Scientist: Which surface of the target, a HIT domain-containing protein from the Patescibacteria group, does this minibinder cover?

The target is: MITDVFCKIIKGELPADKVYEDDDYIVIKDIKPEAPVHLLIIPKKHFEALHDFKNSDAELLGKALLEKVAKKIGIHDKGYRLIINEGIHGGKLVPHLHIHLLGGKRLGAKLVK

The starting binder is: NHHKLIFIHIHVVSLPEDPKKSAKTMEALLEMNKGIYEVLQKEDPEMAKFFKKFLDKQEKIVKKGDPKELLELFDEFGEEMEELREEEEAAEQ

Structure prediction before any mutation:
């Protein structure tokens, strides 16, 4: 199986600006931010897309997006956008599920200390 | 002195072209949003009421299996969330 850049970041083989990490998810800064806060939420279990999820996995992801990610990164009261793209991978994008979080206050240098 | 609503805008750019994968993705998105709704009920009951209306529409569309209608619903919800957020911000000025 071809390993991808997100797999390498999860294994620690490539560097990334990590904002949050637990046993199930890693959250990193997007290298080309489109908003003051632009993060990638990446499940550590390698799913290529949402259609690979069991319904219970999808429900848990939804809870985690708010309970763990949005609250931990401190954008709760600024509004944020979750961007999901499941059909744009026209043959060369990373085949590893990731969700974009765009929003308010920029998470600064204290997160990388 | 109003409590601030949790404004969440979920945008779905595209769905898979394969009909079986598209249907599974639509079901997964519905289940994901059920999970979001459960958290909203506890943390922001007022926003949960707005989100529930969206979730009910989403469930009906997923049962029909119409990907274009689902993408349109997400776009409408996003516009409604942005309008609501702008109204709340203006009222607080």
């Amino acid at each position: 199986m071809i390993t991808d850049v997100f797999c390498k970041i999860i294994k620690g083989e490539l560097p990334a600006d990590k904002v949050y990490e637990d046993d199930d998810y890693i959250v990193i800064k997007d290298i080309k931010p489109e908003a003051p806060v632009h993060l990638l939420i990446i499940p550590k279990k390698h799913f290529e897309a949402l259609h690979d999820f069991k319904n219970s996995d999808a429900e848990l992801l939804g809870k985690a997006l708010l309970e763990k990610v949005a609250k931990k990164i401190g954008i709760h009261d600024k509004g944020y956008r979750l961007i999901i793209n499941e059909g744009i991978h026209g043959g060369k994008l990373v085949p590893h599920l990731h969700i974009h979080l765009l929003g308010g206050k920029r998470l600064g240098a204290k997160l990388v200390k | 002195n109003h409590h601030k609503l949790i404004f969440i805008h979920i945008h779905v750019v595209s769905l898979p072209e394969d009909p079986k994968k598209s249907a599974k993705t639509m079901e997964a998105l519905l289940e994901m949003n059920k999970g979001i709704y459960e958290v909203l009920q506890k943390e922001d009951p007022e926003m949960a009421k707005f989100f529930k209306k969206f979730l009910d529409k989403q469930e009906k569309i997923v049962k029909k299996g119409d990907p274009k209608e689902l993408l349109e619903l997400f776009d409408e919800f996003g516009e409604e969330m942005e309008e609501l957020r702008e109204e709340e911000e203006a009222a607080e000025q």

Colleague: It covers an exposed strand edge and the helices beside it. The binder's strand pairs with target Tyr80, Leu82 and Ile84, while its first helix lies across target Leu50, Leu65 and Leu66. All structures and binding outcomes here are computed, not measured.

Scientist: Call the best design so far the parent. Does H9F with F50I help or hurt?

Colleague: Neither, by prediction, so the parent stays. Binder Phe9 keeps the strand pairing and rests on target Arg81, but loses histidine's hydrogen bond to it. Binder position 50 makes no steady target contact either way.

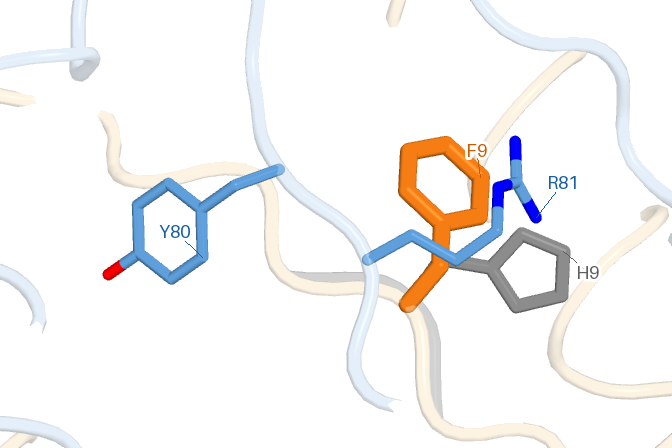
H9F beside target Tyr80 and Arg81, with the old side chain gray, the new one orange and target residues blue. These views use one predicted model apiece and draw its polar contacts as dashes; a bond that most other predictions lack is treated as absent in the text.

Scientist: Is the L29K, L40Y variant a stronger binder than the parent?

Colleague: No, it is predicted to be weaker and is dropped. In the binder's first helix, Lys29 still meets target Leu50, but Tyr40 loses leucine's contact with target Leu66. Hydrogen bonds from binder Val13 and Ser14 also disappear. Charge or extra bulk may suit these greasy surfaces poorly.

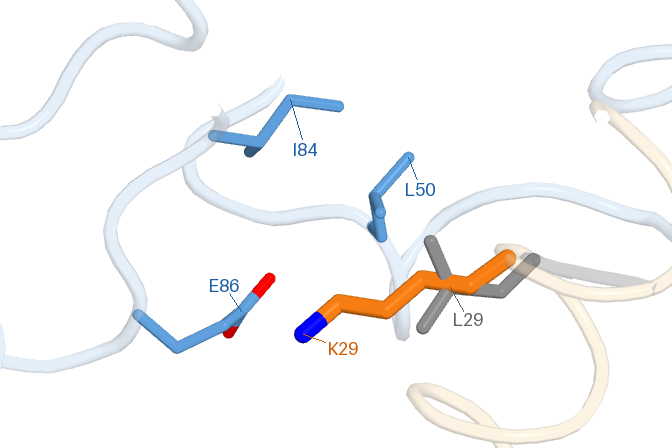
L29K near target Leu50, Ile84 and Glu86.

Scientist: Would you expect K21T with V39K to help the binder engage?

Colleague: No, the pair should hinder engagement, so neither is kept. Binder Thr21 still touches target His51. Binder Lys39 retains valine's contacts with target Lys63, Leu66 and Glu67 and adds a salt bridge to Glu67, so the contacts don't explain the decline.

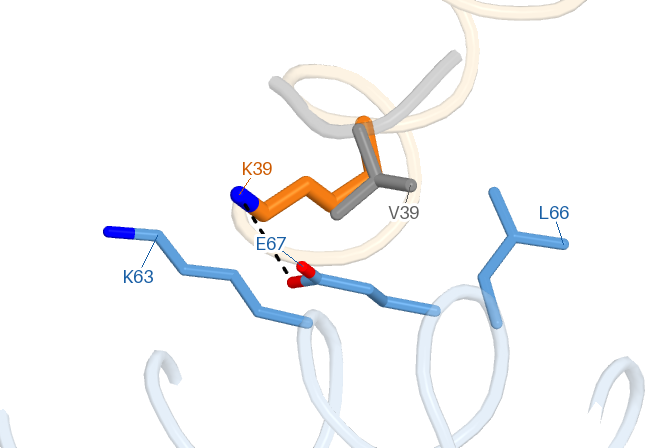
V39K with target Lys63, Leu66 and Glu67.

Scientist: What verdict would you give M32I with E43Y?

Colleague: Neutral; predicted binding is flat, and the parent stands. Binder residue 32 shifts from target Leu65 and Ile84 to Ala58 and Leu61. Binder Tyr43 trades a salt bridge with target Lys71 for a hydrogen bond to Glu67. Elsewhere, added packing may offset lost hydrogen bonds.

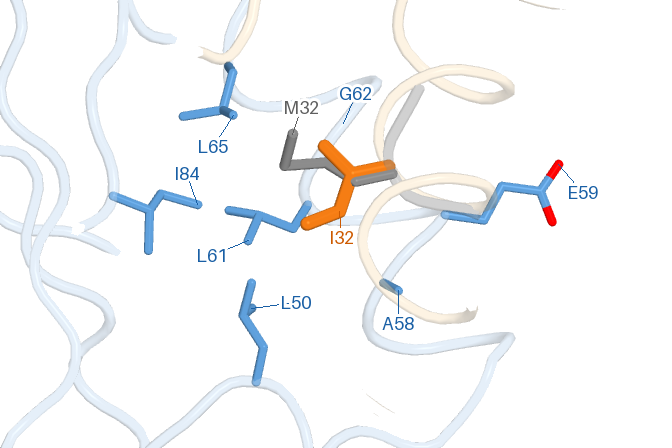
M32I among target Ala58, Leu61, Leu65 and Ile84.

Scientist: Where does the H9Y, G78N variant land relative to the parent?

Colleague: Above it in predicted binding, so it becomes the parent. Binder Tyr9 gives up the hydrogen bond to target Arg81 but reaches a target loop, touching Gly108 and Ala109 and hydrogen bonding to the Leu107 backbone. In the binder's third helix, Asn78 meets target Ala109, where glycine had no lasting contact. Phenylalanine's earlier tie suggests the hydroxyl matters, though Asn78 may share the credit.

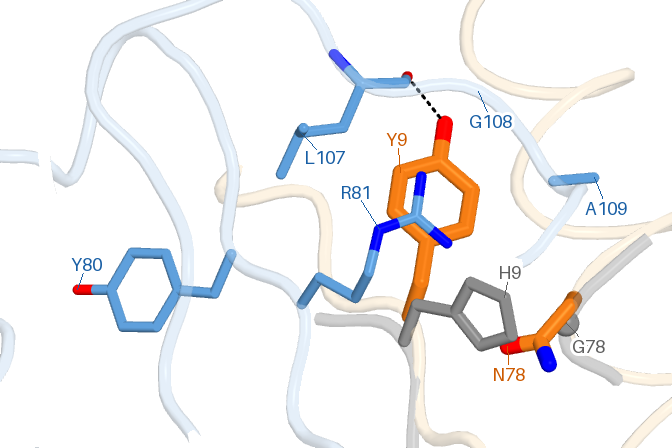
H9Y and G78N with target Arg81, Leu107, Gly108 and Ala109.

Scientist: Can the I36M, R85Q variant out-bind this parent?

Colleague: No, it ties in the predictions and is set aside. Binder Met36 adds target Leu82 to isoleucine's contacts with Gly62 and Leu66. Binder Gln85 keeps a hydrogen bond to the target Lys78 backbone and removes a like charge near target Arg106, but binder Glu82 loses its salt bridge to that arginine.

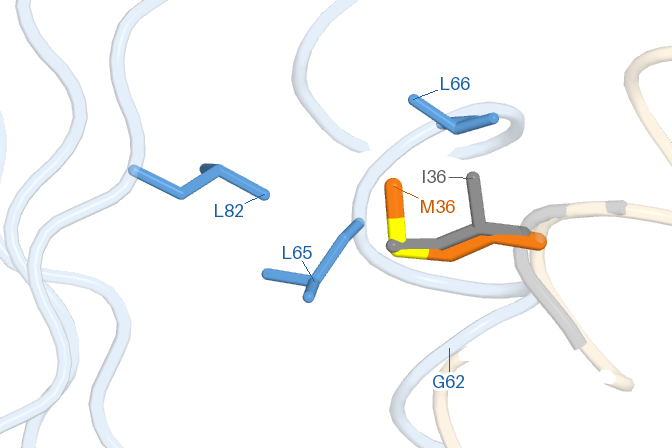
I36M beside target Gly62, Leu66 and Leu82.

Scientist: Does E82L with R85E help or hurt?

Colleague: It hurts predicted binding, so the parent stays. Binder Leu82 still touches target Ala109 but cannot form the salt bridge to Arg106. Binder Glu85 lies against that arginine without bridging to it, and loses the hydrogen bond to target Lys78. Either lost polar contact could be responsible.

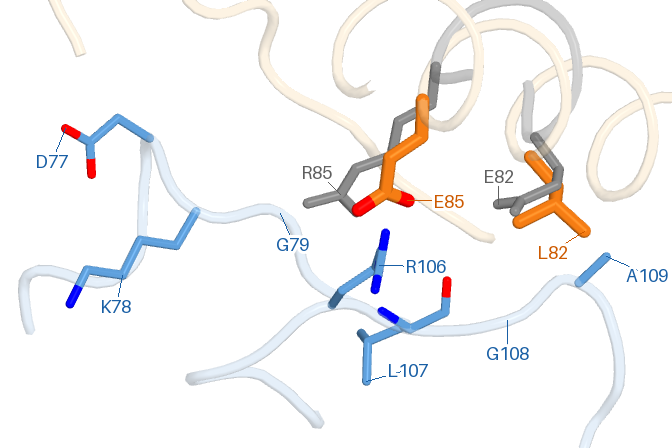
R85E and E82L near target Lys78, Arg106 and Ala109.

Scientist: Is the I8T, R85L variant stronger than the parent?

Colleague: No, it is modelled as weaker and discarded. Binder Leu85 also loses the bond to target Lys78. Binder Thr8 rests on target Tyr80 and Leu82, where isoleucine grazed Leu66 and Tyr80, but binder Phe7 and Tyr9 lose their backbone bonds to target Tyr80. Frayed strand pairing may contribute.

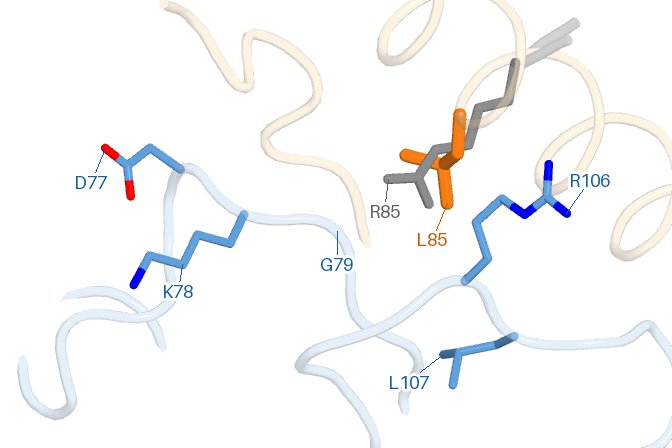
R85L with target Lys78 and Arg106.

Scientist: Would you expect S14N with K21F to improve engagement?

Colleague: No, modelled engagement seems unaffected, and the parent remains. Binder Ser14, in a loop, hydrogen bonds to target Asn85, Glu86 and Gly87, whereas Asn14 merely touches Gly87. Binder Phe21 meets target His51 as lysine did. The lost bonds carry no evident cost in this pair.

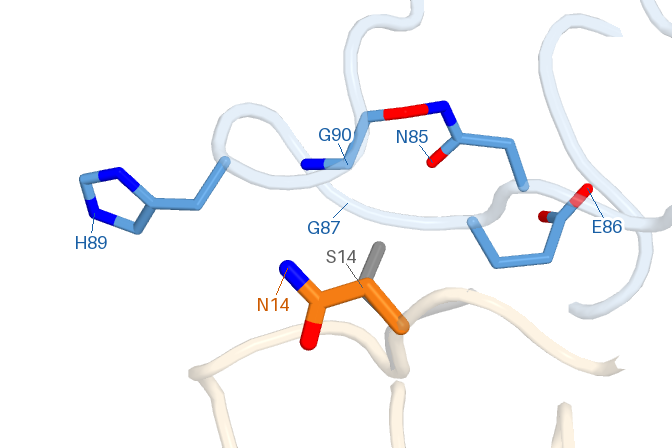
S14N beside target Asn85, Glu86 and Gly87.

Scientist: And your verdict on S14N with E82D?

Colleague: Neutral; computed binding is level, so neither carries forward. Here binder Asn14 keeps the backbone bond to target Glu86. The shorter binder Asp82 loses the salt bridge to target Arg106 and sits against Gly108 and Ala109, suggesting that bridge is dispensable.

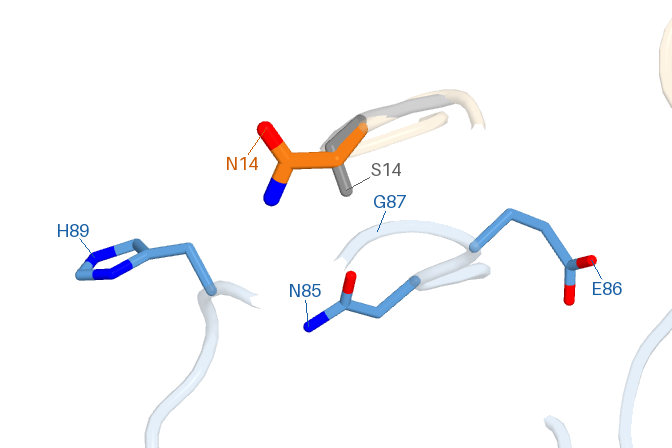
S14N with target Asn85, Glu86, Gly87 and His89.

Scientist: Where does the T25S, M32F variant land?

Colleague: Above the parent, by prediction, and both mutations are kept. Binder Phe32 retains methionine's contacts with target Leu65 and Ile84 and adds Leu61, Gly62, Leu82 and Ile99, apparently filling a hydrophobic pocket between helix and sheet. Binder Ser25 leaves target Leu50 and gains hydrogen bonds to His51 and Glu86. Either change could drive the gain.

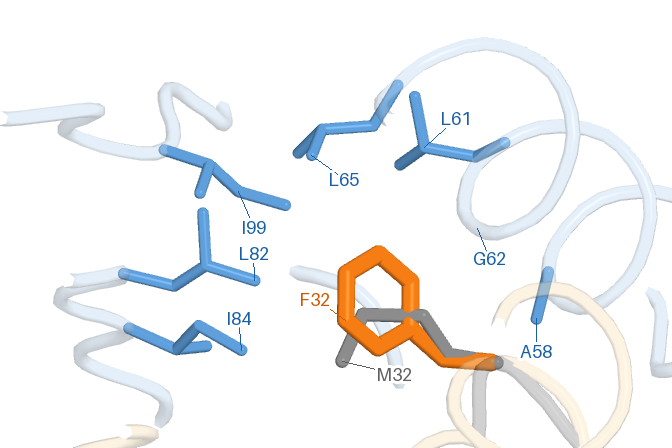
M32F among target Leu61, Leu65, Leu82, Ile84 and Ile99.

Scientist: Can the Y9N, E82F variant out-bind the new parent?

Colleague: No, it is predicted to fall short and is dropped. Binder Asn9 preserves strand pairing but no longer reaches target Leu107, Gly108 or Ala109. Binder Phe82 loses the bridge to target Arg106, though binder Glu86 forms one instead. Since losing that bridge was tolerated before, shortening residue 9 seems the likelier cause.

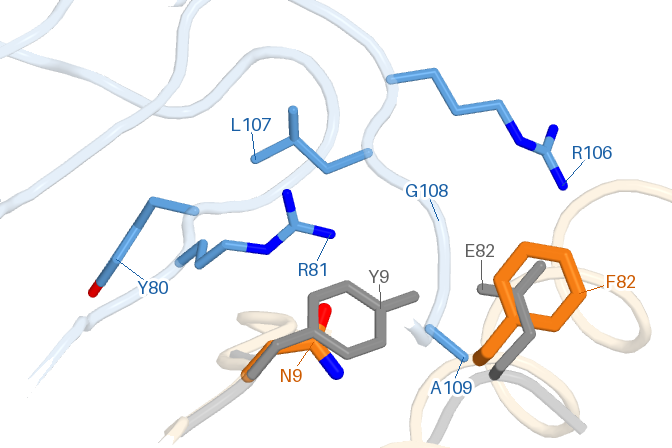
Y9N and E82F near target Arg81, Arg106, Leu107 and Ala109.

Scientist: Does I10M with E82V help or hurt?

Colleague: Neither, as modelled, so the parent holds. On the binder's strand, Met10 settles against target Leu82, which isoleucine only brushed. Binder Val82 exchanges the bridge to target Arg106 for contact with Gly108. Binder Tyr9 loses much of its hold on that loop, but new contacts there from binder Glu79 and Arg85 may compensate.

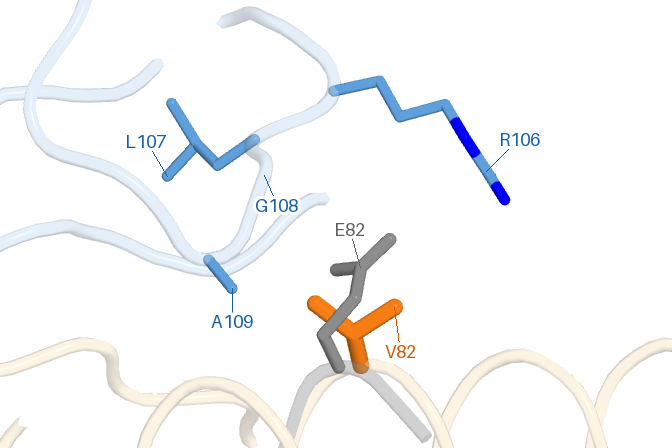
E82V beside target Arg106, Gly108 and Ala109.

Scientist: Is the L15F, E27R variant a stronger binder?

Colleague: No, it is predicted to be equivalent and isn't adopted. Binder Phe15 only skims target Glu86 and Gly87, whereas leucine lay against Glu86. Binder residue 27 hardly reaches target Asn55 with either charge. Both positions look peripheral.

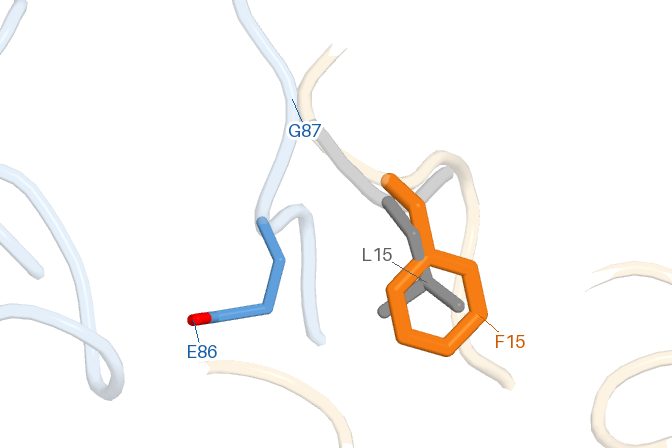
L15F with target Glu86 and Gly87.

Scientist: Would you expect E31Y with I36M to help engagement?

Colleague: Yes, it should help, and this variant becomes the parent. Binder Tyr31 keeps contact with target Asn55 and Glu59 while removing a negative charge beside Glu59. Binder Met36 again reaches target Leu82. Because I36M tied in another pairing, relief of repulsion is a plausible explanation, but neither mutation is isolated.

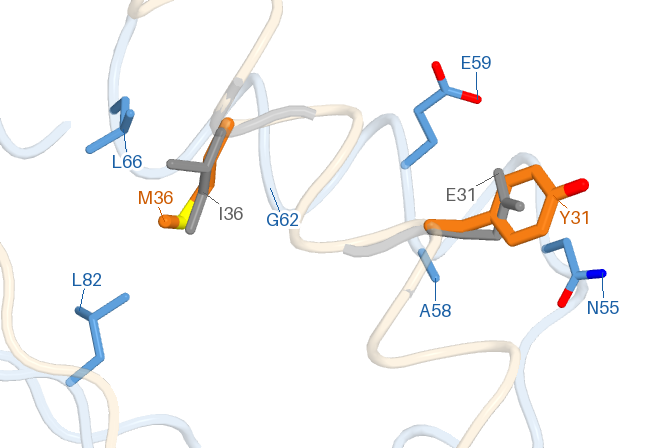
I36M and E31Y with target Asn55, Glu59, Leu66 and Leu82.

Scientist: What is your verdict on K21D with E82V?

Colleague: Neutral; expected binding is flat, leaving the parent in place. Binder Asp21 still touches target His51 despite the reversed charge. Binder Val82 again lacks the bridge to target Arg106, and binder Tyr9 loses its bond to target Leu107 and its contacts with Gly108 and Ala109. Those contacts alone therefore seem not to explain the results at position 9.

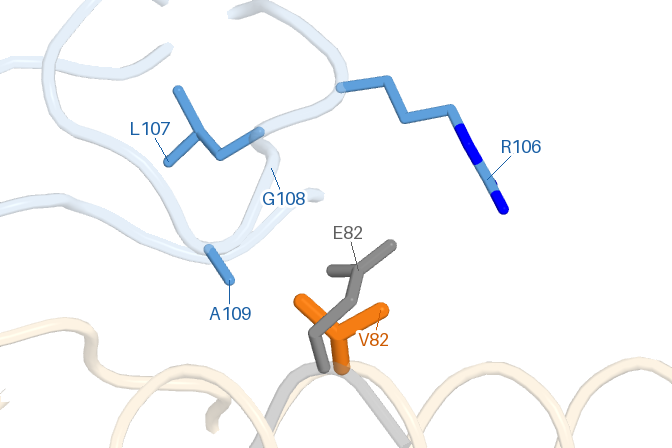
E82V near target Arg106, Leu107, Gly108 and Ala109.

Scientist: Where does the I6S, M36K variant land relative to the parent?

Colleague: Below it in predicted binding, so it is rejected. Binder Ile6, just before the strand, lies against target His76 and Tyr80, while serine scarcely reaches His76. Binder Lys36 loses target Leu82 and brings a charge beside Gly62 and Leu66. Both changes plausibly weaken hydrophobic packing.

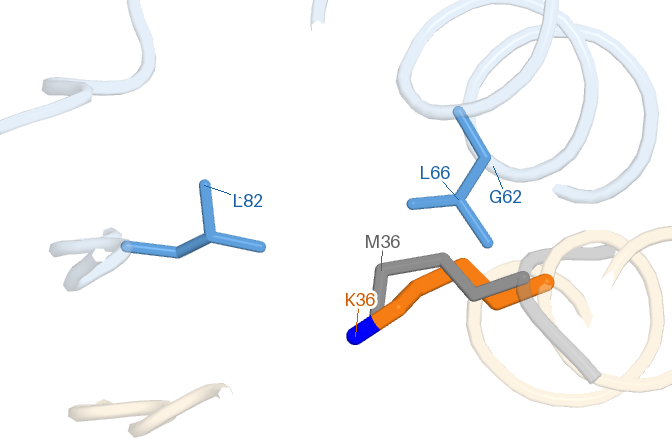
M36K beside target Gly62, Leu66 and Leu82.

Scientist: Which design comes out best overall?

Colleague: The one carrying H9Y, T25S, E31Y, M32F, I36M and G78N. It is predicted to bind far better than the start, with a confidently modelled interface.

Its sequence is: NHHKLIFIYIHVVSLPEDPKKSAKSMEALLYFNKGMYEVLQKEDPEMAKFFKKFLDKQEKIVKKGDPKELLELFDEFNEEMEELREEEEAAEQ

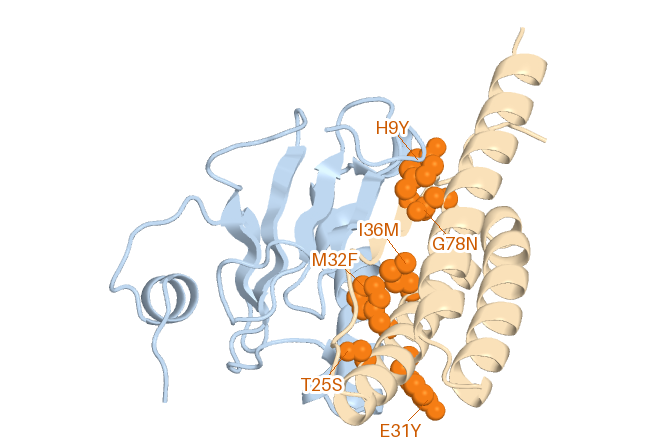
The final complex, with the target pale blue, the binder pale orange and side chains that differ from the start as orange spheres.

Scientist: So what does this target want from a binder?

Colleague: The predictions favor backbone pairing with target Tyr80, Leu82 and Ile84, supported by isoleucines at binder positions 6 and 8. They favor binder Tyr9 together with Asn78, facing the target loop around Ala109. At binder position 85, arginine or glutamine preserves a hydrogen bond to the target Lys78 backbone.

Along the binder's first helix, they favor a hydrophobic face: aromatic Phe32 in the pocket, flanked by Leu29, Met36, Val39 and Leu40. At its rim, small polar Ser25 bonds to target His51 and Glu86, and uncharged binder Tyr31 sits by target Glu59. These preferences come from paired mutations, so individual credit is uncertain.

Binder positions 14, 15, 27 and 82 appear more forgiving. The changes to avoid are those seen in variants predicted to be weaker: lysine on the hydrophobic face, small polar residues at binder positions 6, 8 or 9, and leucine or glutamate at 85.